# Redesigning a nanobody against a YgiT-type zinc finger protein

The target is a YgiT-type zinc finger domain-containing protein from unclassified Candidatus Altiarchaeales, possibly just one domain of it.

Target sequence: MKEKEKCQFCGGILDHKKTNVDLRVNNEFIIFEDVPAKVCGQCGEKYFSAEVYTIIEERVKKKEDVKKVINVPVMCFPVSV

Starting nanobody, numbered sequentially along the chain: QVQLQESGGGLVQAGGSLRLSCAASGNDIGDQPVGWYRQAPGKEREFVAAISGDVFTAYADSVKGRFTISRDNAKNTVYLQMNSLKPEDTAVYYCASEYRRYWGQGTQVTVSS

Backbone model:
Amino acid sequence: MKEKEKCQFCGGILDHKKTNVDLRVNNEFIIFEDVPAKVCGQCGEKYFSAEVYTIIEERVKKKEDVKKVINVPVMCFPVSV
Amino acid sequence: QVQLQESGGGLVQAGGSLRLSCAASGNDIGDQPVGWYRQAPGKEREFVAAISGDVFTAYADSVKGRFTISRDNAKNTVYLQMNSLKPEDTAVYYCASEYRRYWGQGTQVTVSS
Repeated sequence: MKEKEKCQFCGGILDHKKTNVDLRVNNEFIIFEDVPAKVCGQCGEKYFSAEVYTIIEERVKKKEDVKKVINVPVMCFPVSV
Repeated sequence: QVQLQESGGGLVQAGGSLRLSCAASGNDIGDQPVGWYRQAPGKEREFVAAISGDVFTAYADSVKGRFTISRDNAKNTVYLQMNSLKPEDTAVYYCASEYRRYWGQGTQVTVSS
């Protein structure tokens, strides 16, 4: 049997999943869909490989291959709370 | 806007541990990614680890299981705990924020055999 990879924070088992990543960068909101990750089933910590993180970095800087653009409402909080 | 200051480097024997700190000033680093990179003499700067708020962590394969990245939002500081250090970990370690937009000046880590 192969040993399963363990979470560095809690020792739980890591599951291979695809997850969305929502980022705020320089007053922009960027969503990456279907990002490969290892996710701890016990504490929920997400781990990306160096390769995945490097791709995220380059795409954020270059803004290439945009799949779609969505409108995101930005709302004011009432001044009289 | 953000100014980064690394600390915690030094000389350590192989198998030892060090904890690096990356303190931010000027602005709160918030949920922006902060990464550690290292550069050994004659080599290109390479990725070590990154943390983005409570969204994710990432590690280079060469440090996985030995290094742990964490953050303390109250102190506006990111830490790199380096255990089981090897001579090949010898390098200047840099922290960077906002996807390498802002860089610290580096801290030397030297691991003797």

All structures and changes in binding described here are computed predictions, not measurements.

## Round 1

What does T57->V, in the binder's CDR2, do?

Result: Predicted binding is improved, and this becomes the current lead. Valine gives up threonine's hydrogen bond to the backbone of target K46 but packs against target Y47, keeping the backbone pairing with K46 and F48. Binder Y59 also gains a backbone bond to F48. A nonpolar, strand-favoring residue seems to suit this spot.

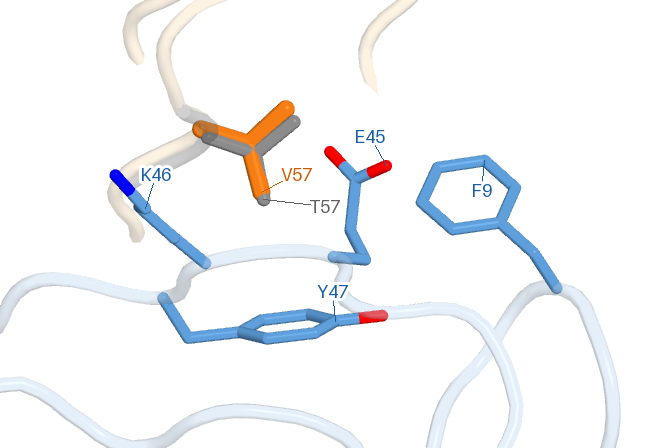
T57->V by target K46 and Y47, with the old side chain gray, the new one orange and target residues blue. Dashes in these pictures mark polar contacts in a single prediction; the text follows the consensus of the predictions, so the two can differ.

## Round 2

How does V55->Y, also in CDR2, fare?

Result: Predicted binding is essentially unchanged, so the current lead stays. Valine only grazes target V21, D22, L23 and K46, and tyrosine grazes just K46. Elsewhere, binder R101 gains a hydrogen bond to target N26 while binder Y59 loses contacts, changes that may cancel.

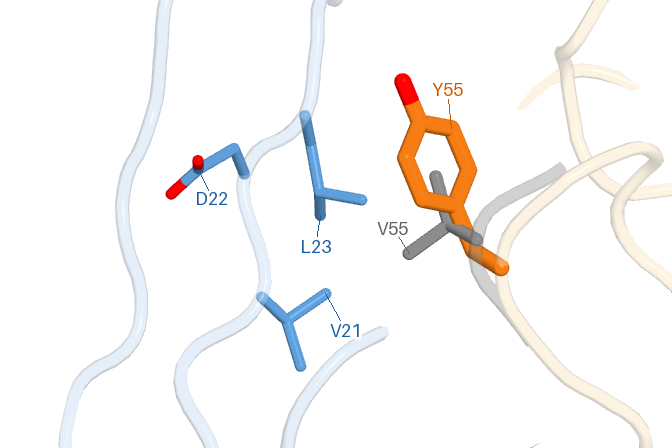
V55->Y beside target V21, D22 and L23.

## Round 3

What happens with A58->P in CDR2 and Y99->E in CDR3?

Result: Predicted binding is sharply reduced, with no reliable bound structure, and both are dropped. In the current lead, A58 rests on target F48 and Y53, and Y99 on target V25, E57, V60 and K61. Proline could distort the paired strand, and glutamate would bring negative charge near E57.

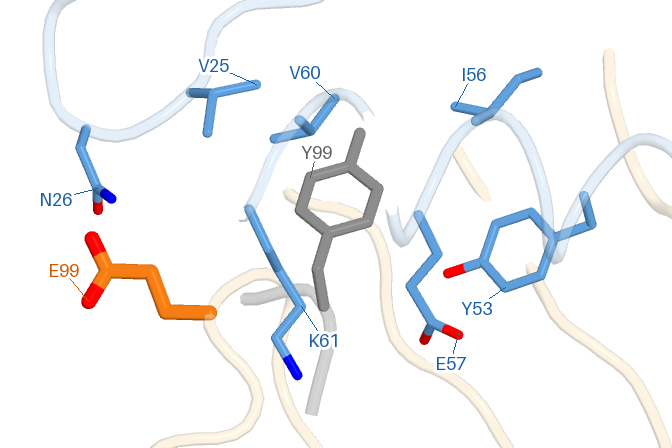
Y99->E, overlaid on the earlier design's pose, near target V25, E57 and V60.

## Round 4

And if the same positions take A58->H and Y99->R?

Result: There is a large reduction in predicted binding, and neither is kept. No trustworthy complex emerges. Histidine may crowd target F48 and Y53, or arginine may sit poorly on the target's valines.

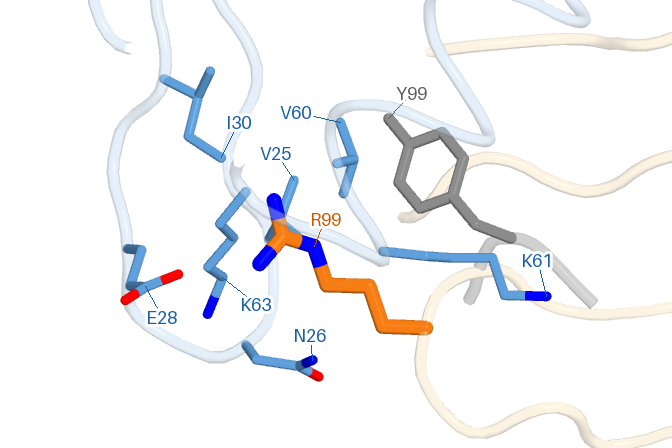
Y99->R, overlaid on the earlier design's pose, near target V25, V60 and K61.

## Round 5

What comes of P33->K in CDR1 with Y59->F in CDR2?

Result: Predicted binding is reduced, and the current lead stands. Lysine packs and hydrogen-bonds with target Y53, which proline hardly reaches. Phenylalanine still lies against target Q8 and Y47, but the hydrogen bond to Q8 and the backbone bond to F48 go. Those losses, or losing proline's rigidity, may outweigh the gain.

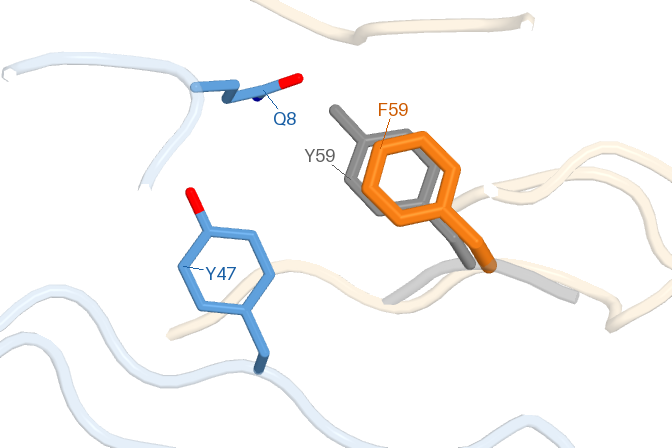
Y59->F beside target Q8 and Y47.

## Round 6

How do the CDR2 mutations S52->T and Y59->V perform?

Result: The pair reduces predicted binding and is discarded. Serine just brushes target L23, and threonine makes no lasting contact. Valine loses tyrosine's contacts with target Q8 and Y47 and the backbone bond to F48. It is probably too short to fill the ring's place, though its effect is not isolated.

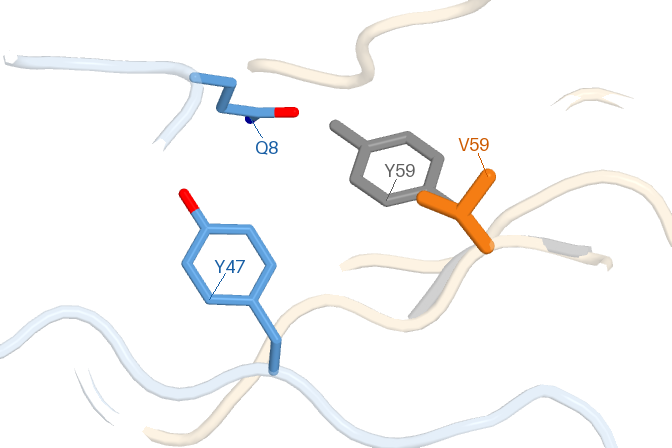
Y59->V beside target Q8 and Y47.

## Round 7

What about E98->K and Y99->R, both in CDR3?

Result: Predicted binding is greatly reduced, and the current lead remains. The variant has no dependable placement on the target. E98 makes only a faint contact with target N26, so suspicion falls more on removing Y99's ring and adding positive charge near target K61.

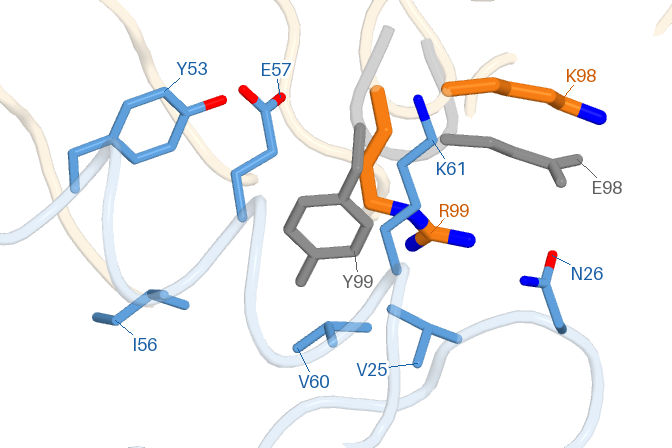
E98->K and Y99->R near target V25, N26 and K61.

## Round 8

What is the effect of F56->R alone, in CDR2?

Result: Predicted binding is reduced, and the mutation is dropped. F56 lies against target V21, K46, F48 and Y53. The arginine complex is too uncertain to read, but a positive charge beside K46, with nothing else covering this greasy patch, is a plausible cause.

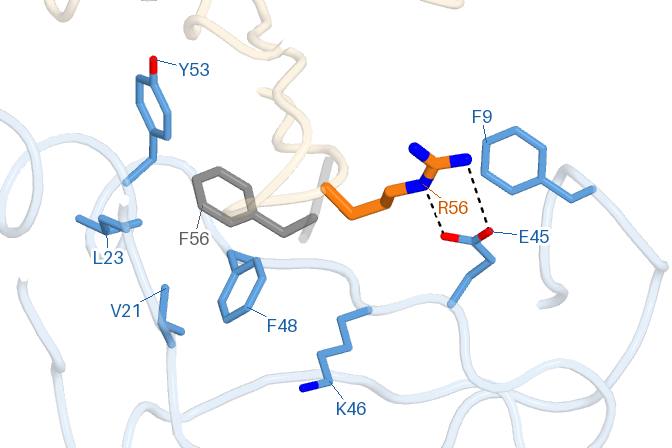
F56->R among target V21, K46, F48 and Y53.

## Round 9

How does the design respond to P33->G in CDR1 and R100->T in CDR3?

Result: A steep reduction in predicted binding rules out the pair, and no convincing complex forms. Threonine cannot make R100's salt bridges to target E57 and E58, while glycine may loosen CDR1 near target Y53. Either could be responsible.

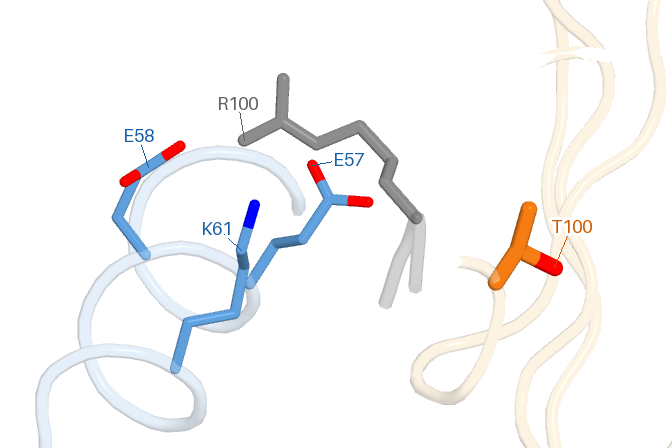
R100->T, overlaid on the earlier design's pose, by target E57, E58 and K61.

## Round 10

What follows from combining F56->P with Y99->R?

Result: Predicted binding is heavily reduced, so neither carries forward. The bound structure is unreliable. The binder loses two rings at once, one against target F48 and Y53 and one against V25 and V60, which likely leaves too little nonpolar packing.

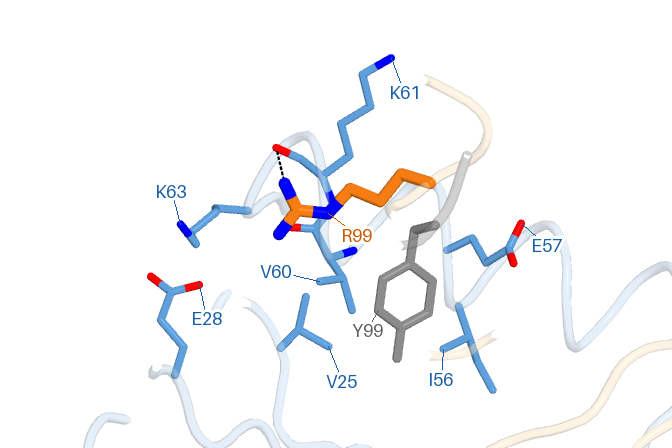
Y99->R near target V25, E57 and V60.

## Round 11

Where do V55->N and V57->A take CDR2?

Result: Predicted binding is much reduced, and the current lead holds. No credible docking is found. Alanine would lose most of valine's packing on target Y47, and both new residues favor strands less than valine, which may weaken the pairing with target K46 and F48.

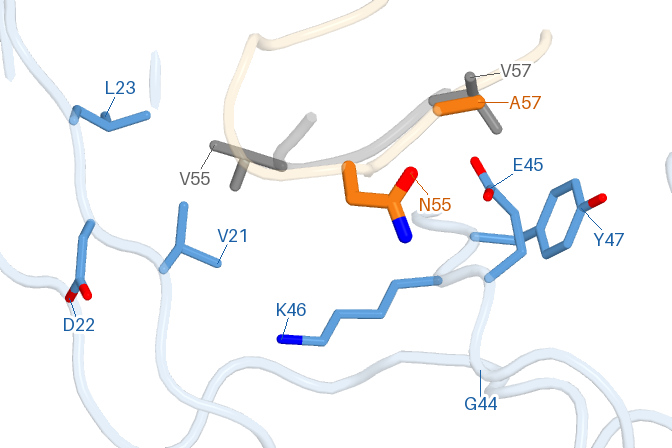
V55->N and V57->A near target V21, K46 and Y47.

## Round 12

What do V55->W and R100->H do together?

Result: Predicted binding is about unchanged, and the pair is not adopted. Tryptophan packs against target E45 and pairs its backbone with K46, while binder Y59 loses contacts. Histidine trades the salt bridges for hydrogen bonds and packing with target E57 and K61. Those salt bridges therefore look replaceable, at least in this combination.

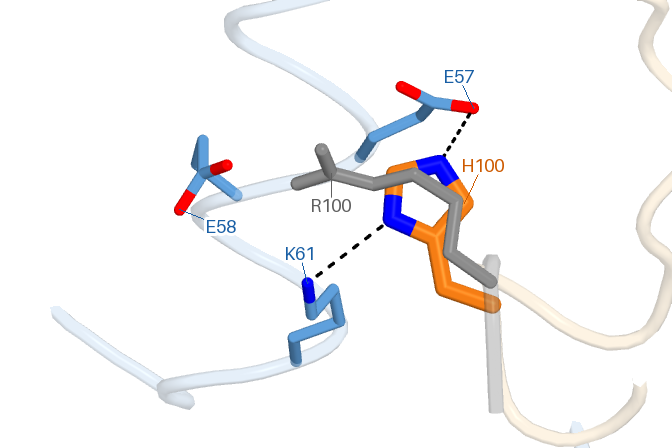
R100->H by target E57, E58 and K61.

## Round 13

What difference does Y99->F, the removal of one hydroxyl, make?

Result: The mutation improves predicted binding and joins the current lead. The ring keeps target V25, E57 and V60, leaves K61, and reaches L23 and Y53. Without the hydroxyl it apparently settles further into this nonpolar pocket. Binder P33 now meets target V25, although binder Y37 and Y59 lose hydrogen bonds to target E57 and Q8, respectively.

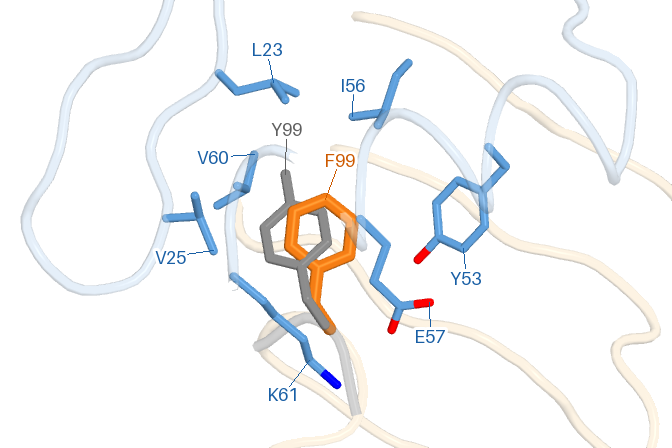
Y99->F among target L23, V25, Y53 and V60.

## Round 14

How does CDR2 take S52->L with F56->S?

Result: Predicted binding is improved, and both enter the current lead. Leucine packs against target L23, F48 and Y53, where serine only brushed L23. Position 56 retreats from V21, L23, K46 and Y53, keeping F48, and binder V55 gains backbone pairing with target K46. Leucine seems to take over the ring's job, with serine perhaps making room.

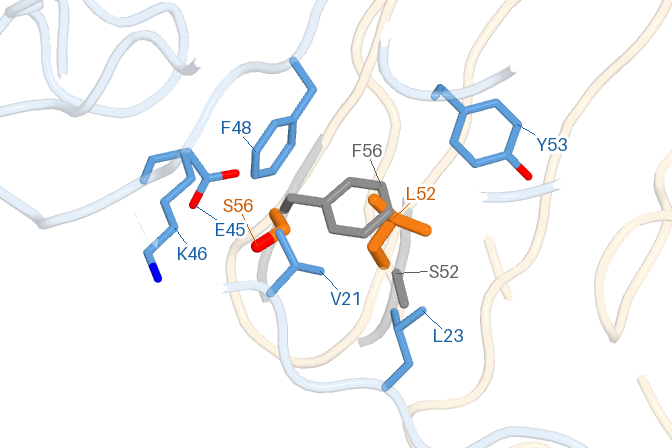
S52->L and F56->S by target L23, F48 and Y53.

## Round 15

What happens when S56->N accompanies A58->P?

Result: Predicted binding is reduced, and both are set aside. Asparagine hydrogen-bonds to target E45 and pairs with the backbone of K46 and F48, while binder V55 and V57 lose their pairing with K46. Position 58 moves from target F48 and Y53 to Y47. The strand appears to slip out of register, perhaps because proline lacks a backbone NH.

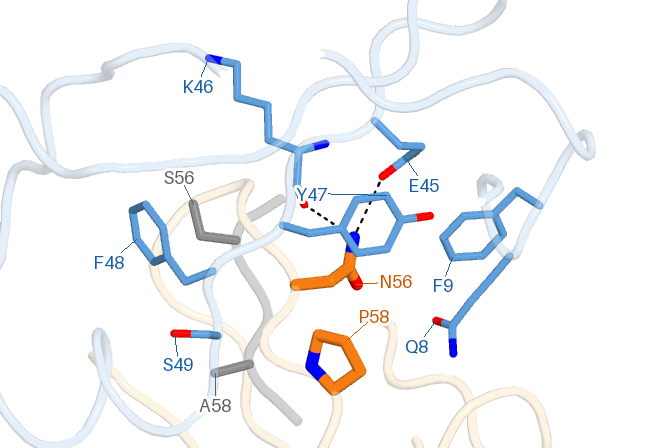
S56->N and A58->P along target E45, K46, Y47 and F48.

## Round 16

What do Q32->E in CDR1 and E98->V in CDR3 bring?

Result: They leave predicted binding practically unchanged and are not kept. In the current lead, E98 packs on target V25 and hydrogen-bonds to the backbone of N26. Valine largely gives up these contacts, but E32 picks up both, whereas Q32 merely skims target R24. The exchange seems even.

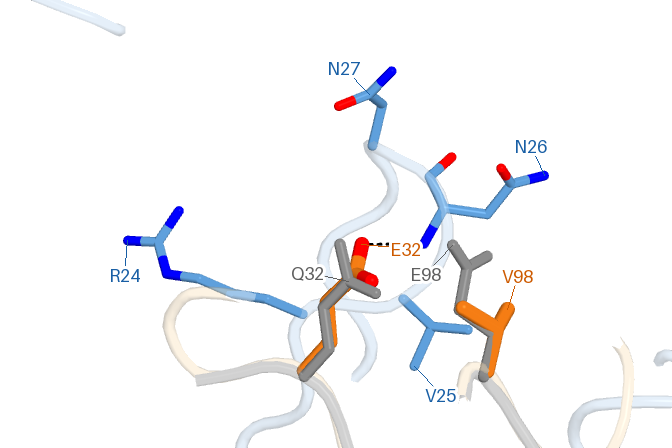
Q32->E and E98->V near target R24, V25 and N26.

## Round 17

How do A50->D and S56->W work out in CDR2?

Result: Predicted binding is reduced, so the current lead continues. Aspartate adds a hydrogen bond to target Y53, which alanine only packs against, and tryptophan spreads from target F48 to T19, V21, A37 and K46. The added contacts do not explain the outcome. Burying a charge or crowding binder L52 may be the cost.

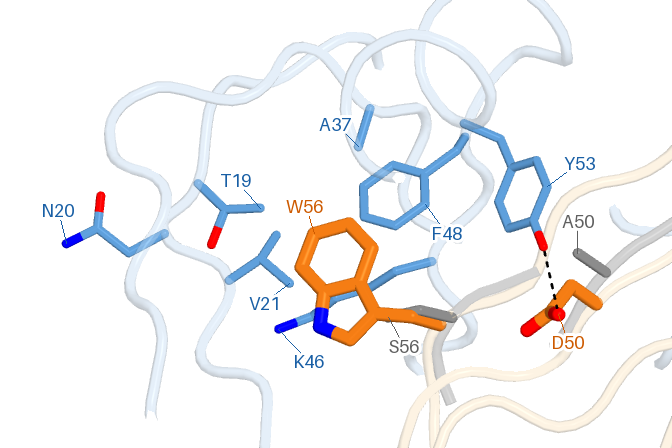
A50->D and S56->W near target V21, F48 and Y53.

## Round 18

What is the outcome of S56->G with E98->D?

Result: Improved predicted binding makes this the current lead. Glycine gives up most of serine's contact with target F48, while binder V55 leaves target E45 and K46 to pack on V21 and F48. The shorter aspartate loses target V25 but still hydrogen-bonds to N26. Glycine may let V55 settle onto the nonpolar patch, though either mutation could account for the gain.

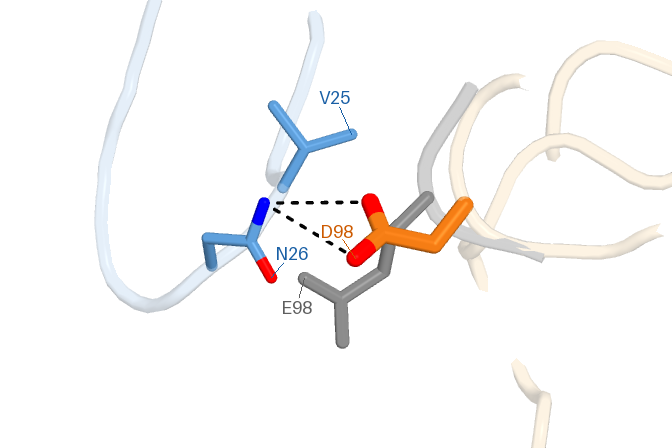
E98->D beside target V25 and N26.

## The resulting design and what the target wants

The best design carries S52->L, F56->G, T57->V, E98->D and Y99->F. Its predicted binding is greatly improved over the start, and its interface is modelled with confidence.

Final sequence: QVQLQESGGGLVQAGGSLRLSCAASGNDIGDQPVGWYRQAPGKEREFVAAILGDVGVAYADSVKGRFTISRDNAKNTVYLQMNSLKPEDTAVYYCASDFRRYWGQGTQVTVSS

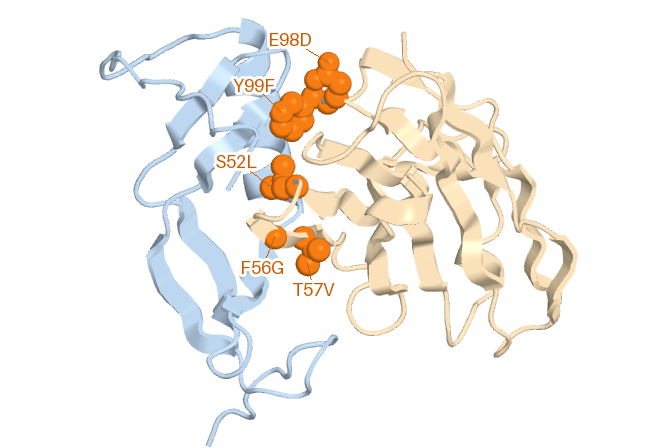
The whole final complex, with the target pale blue, the binder pale orange and side chains that differ from the start as orange spheres.

The predictions favor a CDR2 strand paired with target K46 and F48, with valine at binder position 57 against target Y47. They also favor nonpolar cover for target V21, F48 and Y53, shared among binder F47, A50, L52, V55 and A58. With L52 present, small residues do best at binder position 56.

In CDR3, phenylalanine is preferred at 99, filling the pocket of target L23, Y53, I56, E57 and V60. Polar contacts flank it, from binder D98 to target N26 and from binder R100 to target E57. At the other edge, binder Y59 and framework residues G65, F67 and T68 hold target Q8.

The predictions disfavor arginine at binder position 56. Charge at 50 or 99, proline at 58, alanine at 57, and replacements for P33 or Y59 also look best avoided, although these are tested only alongside other mutations.